Mutating a minibinder against an NlpC/P60 domain protein

The starting design was a 75-residue helical minibinder, modelled with its second and third helices lying against an NlpC/P60 domain-containing protein from metagenomes. All structures and binding effects here are predictions, not measurements, and may be mistaken.

Target sequence: MGNEDLRFTAIEIAWKTYGLPYIWGGDDAVQGFDCSGLVVEVLKSVGLLPDGDWTAAGLWTRFESKQVFQAKPGCLVFWETSAGYVRHVEICIGDGLSIGASGGGRNVKSRADAIAHNAFVKIRPIGGRGHVKGYLDPFKEV

Starting binder: QIYELEEFFKMVFSENPDLYEEYKIIVKAIEKYRRKAEPGNGKRPVRMLEILQERLPVLIQRIKAALEELKKKKQ

On binder helix 2, Glu22 hydrogen-bonded to the target's Tyr18, Ile25 rested on its Leu97 and Ile123, Ile26 touched its Trp15 and Tyr18, and Lys32 paired with its Asp95. On helix 3, Arg44 and Arg47 formed salt bridges with target Asp5 and Glu12, while Met48, Ile51 and Leu52 gathered around target Trp15. Further along, the binder's Arg55, Val58 and Arg62 met the target's Tyr18 loop. Every mutation below was made in the binder, starting from the best design at that point, which I call the parent.

Against the starting design, Glu22Met was predicted to make a far poorer binder. The helix 2 glutamate had both leaned on target Tyr18 and hydrogen-bonded to it, and with methionine the binder could not be placed reliably. Methionine has similar reach but no carboxylate, so the polar end was probably what mattered.

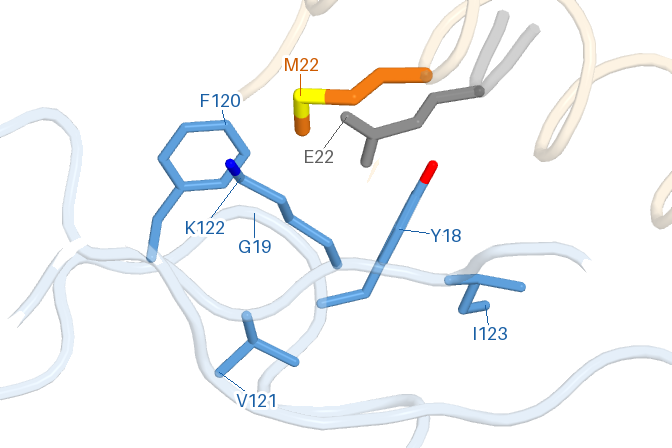
Glu22Met near target Tyr18, Lys122 and Ile123, with the old side chain gray, the new one orange and target residues blue. These views use one predicted model apiece and draw its polar contacts as dashes; some don't hold up in repeat predictions, and the text doesn't count them.

Following Ile25Val, also in helix 2, the modelled complex was less stable. Isoleucine had spanned Leu97 and Ile123 on the target's strands, whereas valine reached only Leu97. Removing a carbon likely left this hydrophobic patch less well covered, and the parent stayed.

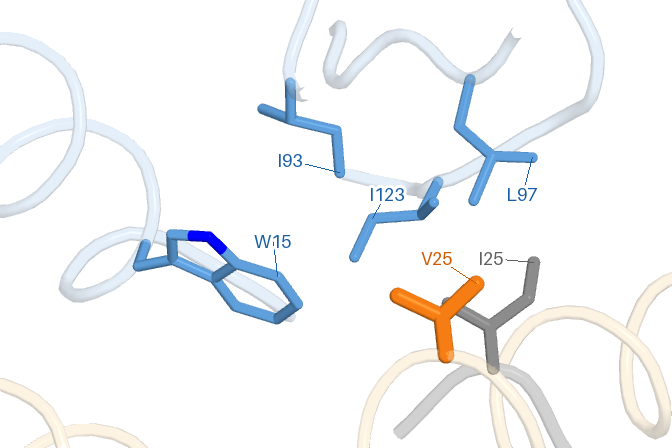
Ile25Val with target Trp15, Ile93, Leu97 and Ile123.

For Arg44Ser, the bottom line was poorer predicted binding. This helix 3 arginine had paired with target Asp5 and lain against Phe8. Serine did neither and only grazed target Glu12, which suggests it was too short to be useful here.

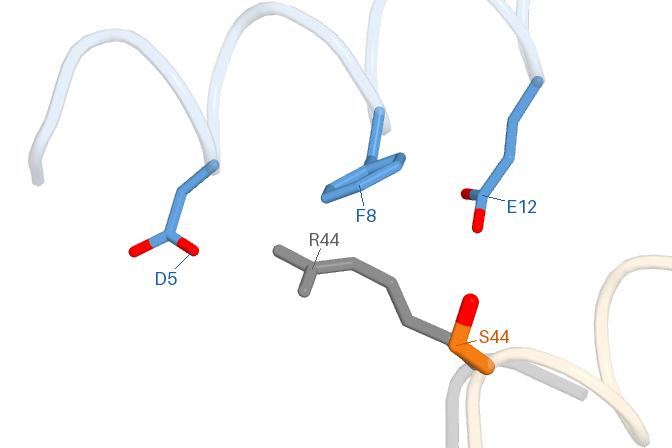
Arg44Ser with target Asp5, Phe8 and Glu12.

Compared with the parent, Ala29Leu was predicted to give a better binder. Alanine had made no lasting contact from helix 2, but leucine reached both Trp15 and Leu97 on the target. Elsewhere, binder Ile25 lost touch with target Ile123, Met48 with Glu12, and Ile51 with Lys16. Covering the hydrophobic surface between the target's helix and strand apparently outweighed those losses, and this variant became the parent.

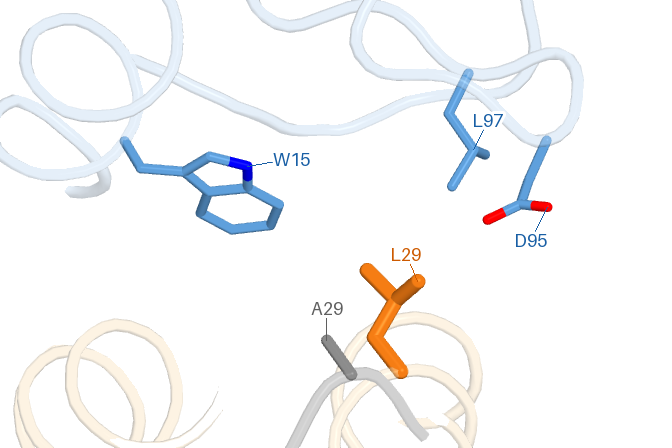
Ala29Leu with target Trp15, Asp95 and Leu97.

With Arg55Phe in helix 3, the computed complex lost stability. In this parent, arginine lay along target Trp15, Lys16 and Tyr18 and hydrogen-bonded to the Lys16 backbone. Phenylalanine gave up the bond and touched Trp15, Tyr18 and Ile123 instead. Binder Ile51 regained target Lys16, but binder Ile26 came off Trp15, so the rigid ring may have disturbed the packing around it.

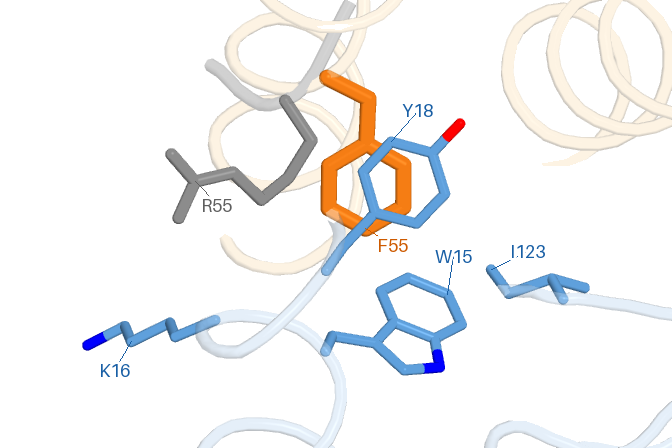
Arg55Phe with target Trp15, Lys16, Tyr18 and Ile123.

Arg62Gln came out with weaker predicted binding. From helix 3, arginine had hydrogen-bonded to target Tyr18 and Asn118 and rested on Phe120. Glutamine merely brushed Tyr18, Gly19 and Phe120. It can form hydrogen bonds too, but presumably lacked the reach to make these ones.

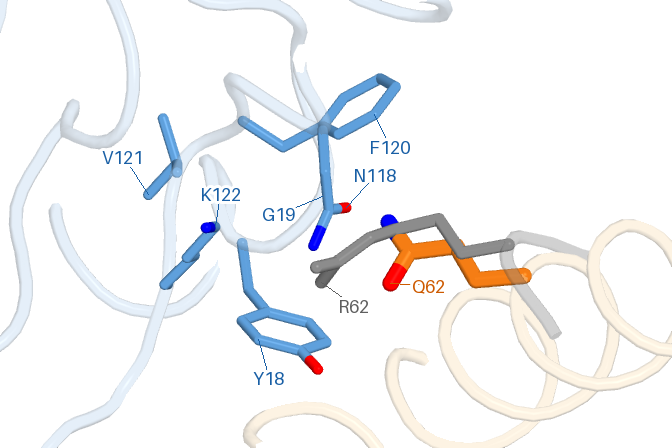
Arg62Gln with target Tyr18, Gly19, Asn118 and Phe120.

Relative to the parent, Leu52Ile was expected to leave a much poorer binder. Leucine had sat against target Trp15, and the variant had no dependable bound arrangement. The two residues are isomers, but isoleucine branches next to the backbone, which may fit badly in this part of helix 3. The contacts alone did not account for so large a drop.

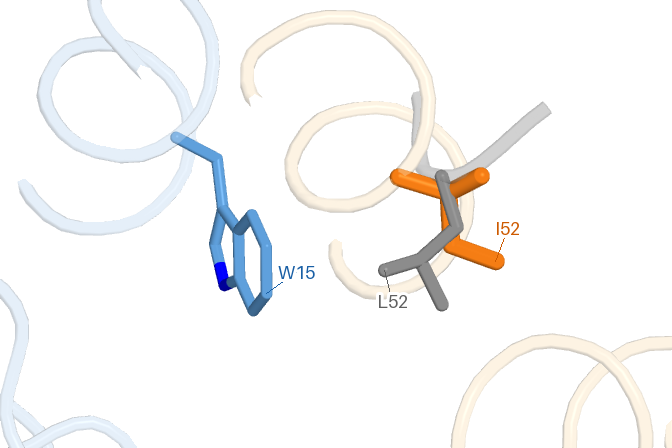
Leu52Ile beside target Trp15, with the variant overlaid on the parent's pose.

After Arg47Lys, also in helix 3, the complex was predicted to be far less stable. Arginine had lain against target Glu12 and formed a salt bridge with it, while the lysine variant could not be docked with any certainty. The charge was unchanged, so the reach and broad hydrogen-bonding edge of the guanidinium group may have been the difference.

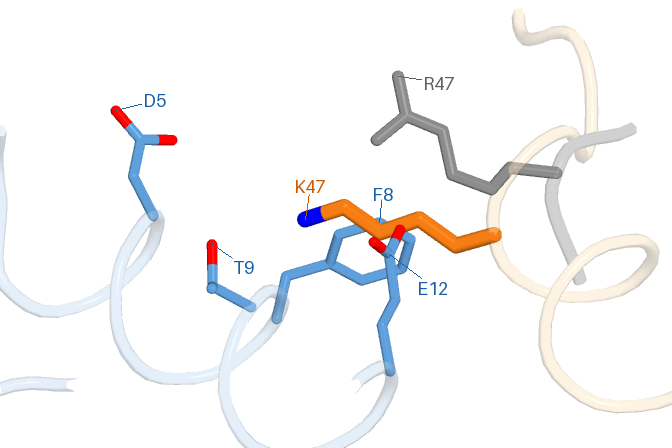
Arg47Lys near target Asp5, Phe8, Thr9 and Glu12, superimposed on the parent's pose.

The net result of Glu22Arg + Ala65Glu was much poorer predicted binding. In the parent, Glu22 bonded to target Tyr18 and also touched Lys122, while Ala65 in helix 3 touched target Ile115. No trustworthy binding mode emerged for the variant. A positive charge beside the target's lysine was a plausible culprit, although the paired mutations could not be judged separately.

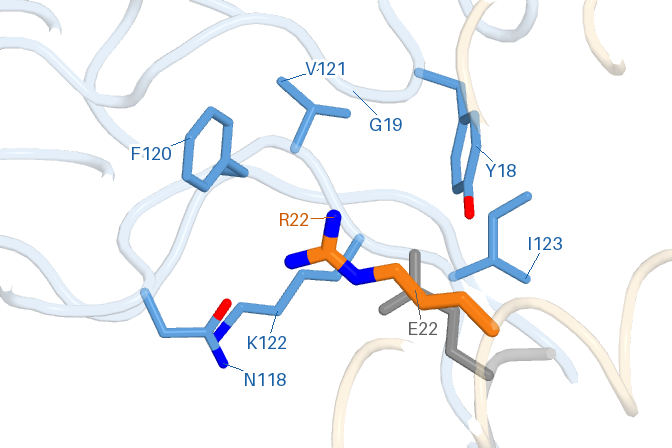
Glu22Arg with target Tyr18, Asn118, Lys122 and Ile123.

Set against the parent, Leu59Arg was predicted to bind far less well. The helix 3 leucine had rested on target Tyr18, and with arginine the binder's placement became uncertain. A long, charged side chain probably suited this hydrophobic contact poorly.

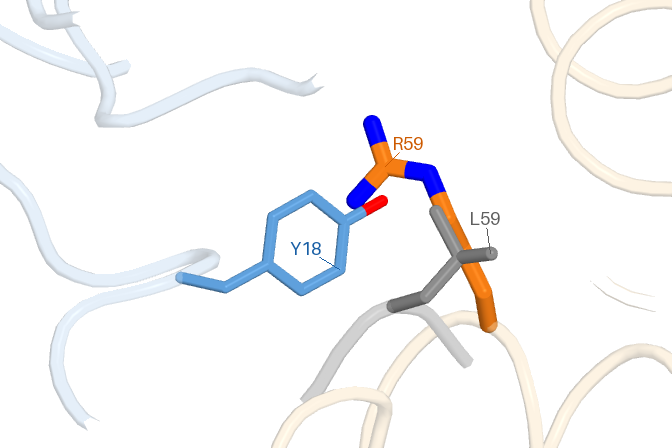
Leu59Arg beside target Tyr18.

Following Ile26Met + Arg44Gln, the modelled complex was about equally stable. Methionine kept target Tyr18 but lost Trp15, and glutamine kept target Phe8 but lost the Asp5 salt bridge. Binder Ile25 also regained target Ile123. Since serine at 44 had lost Phe8 as well and fared worse, reaching that ring may matter more than the charge, though the second mutation could have masked a cost. Neither was kept.

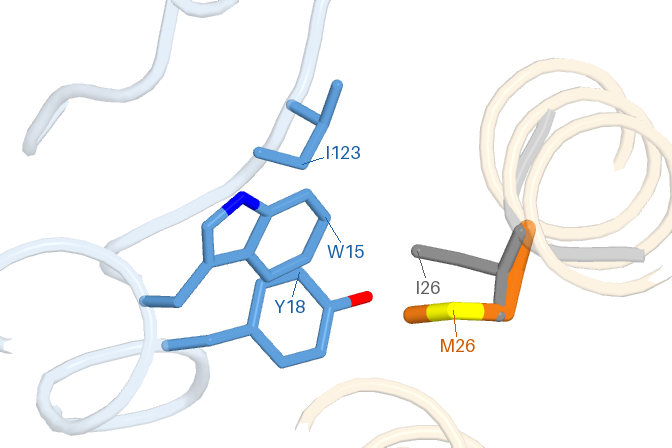
Ile26Met with target Trp15, Tyr18 and Ile123.

For Leu59Trp, the prediction came down to much poorer binding. Tryptophan touched target Tyr18 just as leucine had, so the contacts did not explain the loss. Taken with the arginine variant, it suggested that position 59 has little room for anything larger than leucine.

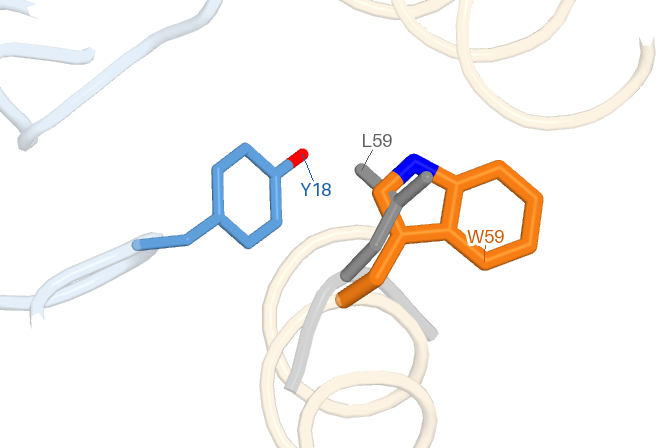
Leu59Trp beside target Tyr18.

Against the parent, Arg55Ala was predicted to yield a better binder. Alanine gave up arginine's contact and backbone hydrogen bond with target Lys16 but still touched Trp15 and Tyr18. Meanwhile, binder Glu22 gained a hydrogen bond to the target's Ile123 backbone, and binder Val58 reached target Tyr18. A small side chain may have let the helices settle more snugly, which would also fit the poorer result with phenylalanine. This variant became the parent.

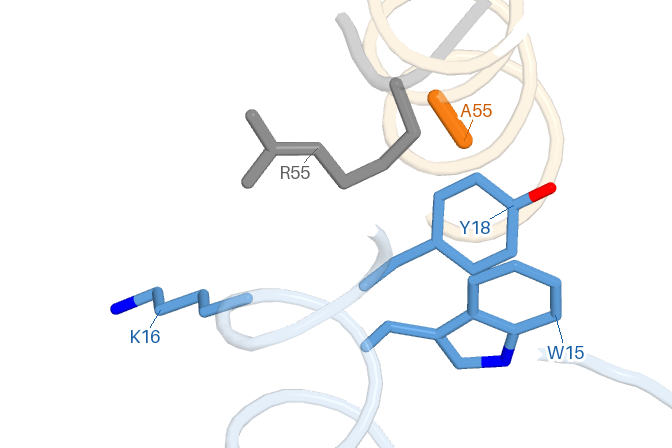
Arg55Ala with target Trp15, Lys16 and Tyr18.

With Glu22Pro, the computed complex was much less stable. Proline lost the hydrogen bonds to target Tyr18 and Ile123 and the contact with Lys122, only skimming the surface. Binder Asp18 picked up a bond to target Asn118 and Glu21 reached Pro125, but binder Ile25 slipped off Pro125 and Ala65 off Ile115. Besides removing the carboxylate, proline may have distorted helix 2.

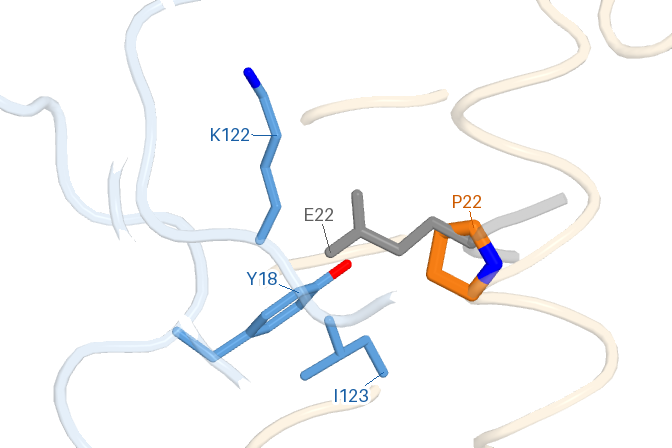
Glu22Pro with target Tyr18, Lys122 and Ile123.

The upshot of Asp18Glu + Ala65Glu was improved predicted binding. The binder's Asp18, in helix 2, had hardly reached target Asn118. The longer glutamate hydrogen-bonded to it and formed salt bridges with target Lys122 and Arg124. Glu65 kept alanine's contact with target Ile115 and added packing and a salt bridge with Arg111. Both put acids near basic target residues, so either or both could have supplied the gain, and both were carried forward. This also pointed to Glu22Arg as the likelier problem in the earlier pair.

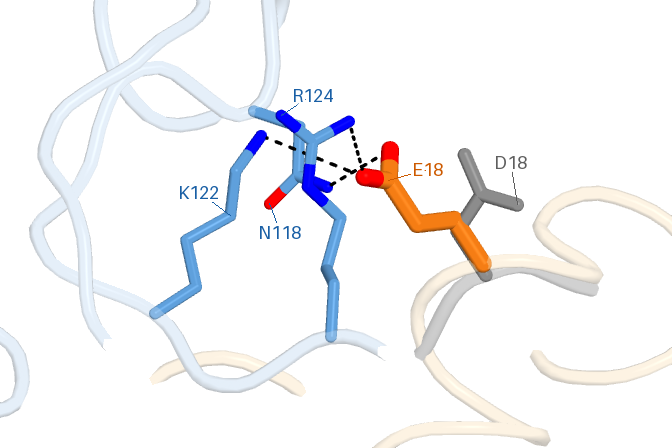
Asp18Glu with target Asn118, Lys122 and Arg124.

Compared with this new parent, Glu22Lys was predicted to leave a far poorer binder. Glutamate had bonded to target Tyr18 and the Ile123 backbone while touching Lys122, and the lysine variant had no reliable fit. Repulsion from Lys122 may have contributed, but neutral replacements had also fared badly, so losing the carboxylate was the simpler explanation.

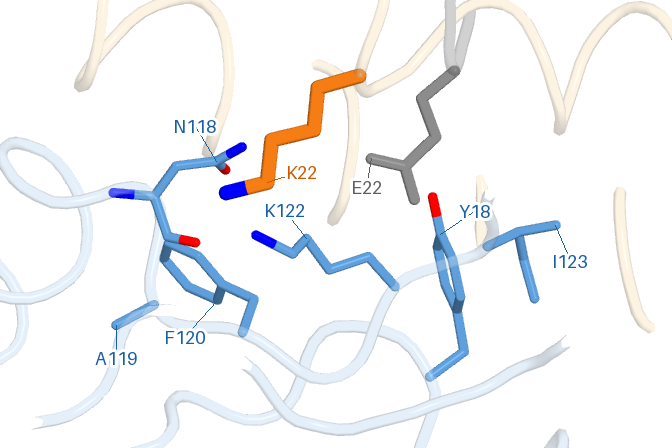
Glu22Lys near target Tyr18, Lys122 and Ile123, overlaid on the parent's pose.

After Lys10Gly + Glu69Tyr, predicted stability was about the same. Position 10, in helix 1, made no persistent target contact with either residue. On helix 3, tyrosine kept glutamate's contact with target Ile115 and added Ala116, while binder Leu29 lost target Trp15. Gains and losses may have cancelled, and the parent stayed.

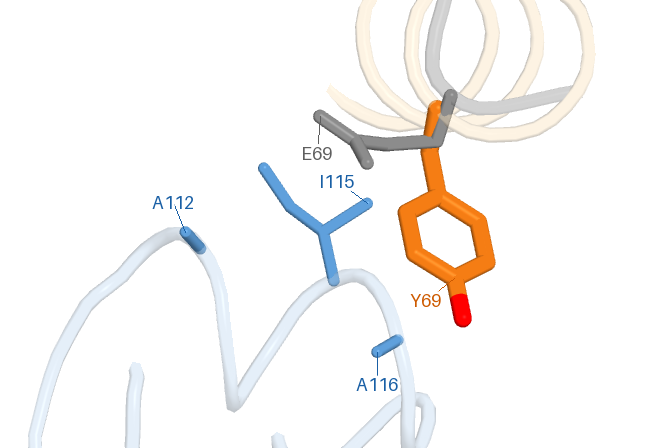
Glu69Tyr with target Ala112, Ile115 and Ala116.

The bottom line on Glu21Gln was essentially unaffected predicted binding. The helix 2 glutamate had no regular partner on the target, while glutamine touched Pro125. That contact seemed too peripheral to matter much, and the mutation was not kept.

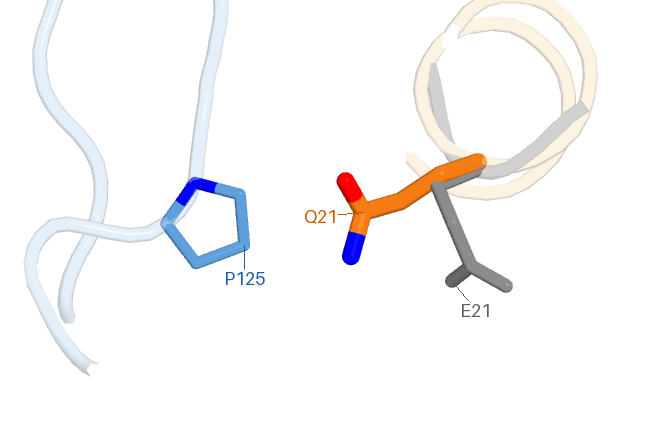
Glu21Gln beside target Pro125.

The best design overall carried Asp18Glu + Ala29Leu + Arg55Ala + Ala65Glu. It was predicted to bind far better than the starting design, with a confidently modelled interface.

Final binder: QIYELEEFFKMVFSENPELYEEYKIIVKLIEKYRRKAEPGNGKRPVRMLEILQEALPVLIQRIKEALEELKKKKQ

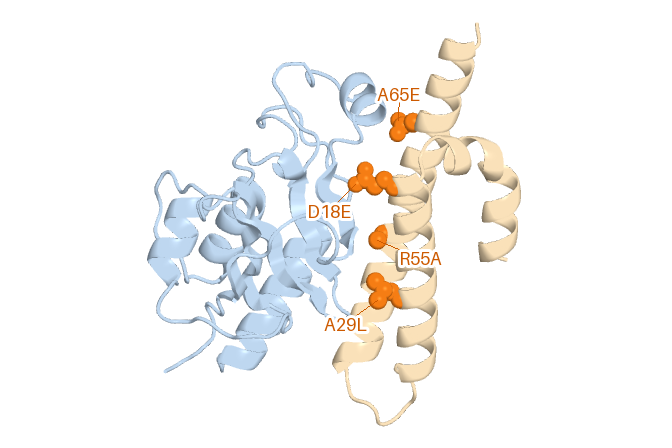
The whole final complex, with the target pale blue, the binder pale orange and side chains that differ from the start as orange spheres.

For this target, the predictions favor a closely fitted hydrophobic center around its Trp15, Tyr18 and Leu97. On the binder, that means isoleucine at 25, leucine at 29, 52 and 59, and a small alanine at 55, alongside Ile26, Met48, Ile51 and Val58. Around that center, they favor binder Glu22 for hydrogen bonding to target Tyr18 and the Ile123 backbone, Arg47 opposite target Glu12, Arg62 reaching target Asn118 and Phe120, and a side chain at 44 long enough to meet target Phe8. Glutamates at binder 18 and 65, favored as a pair, complement the target's Lys122, Arg124 and Arg111.

The predictions argue against replacing binder Glu22, putting bulky residues at 55 or 59, and shortening the side chains at 25 or 62. They also warn against assuming a conservative swap is safe, as Leu52Ile and Arg47Lys showed. Binder positions 10, 21 and 69 looked more forgiving, but the changes tried there brought no clear predicted gain.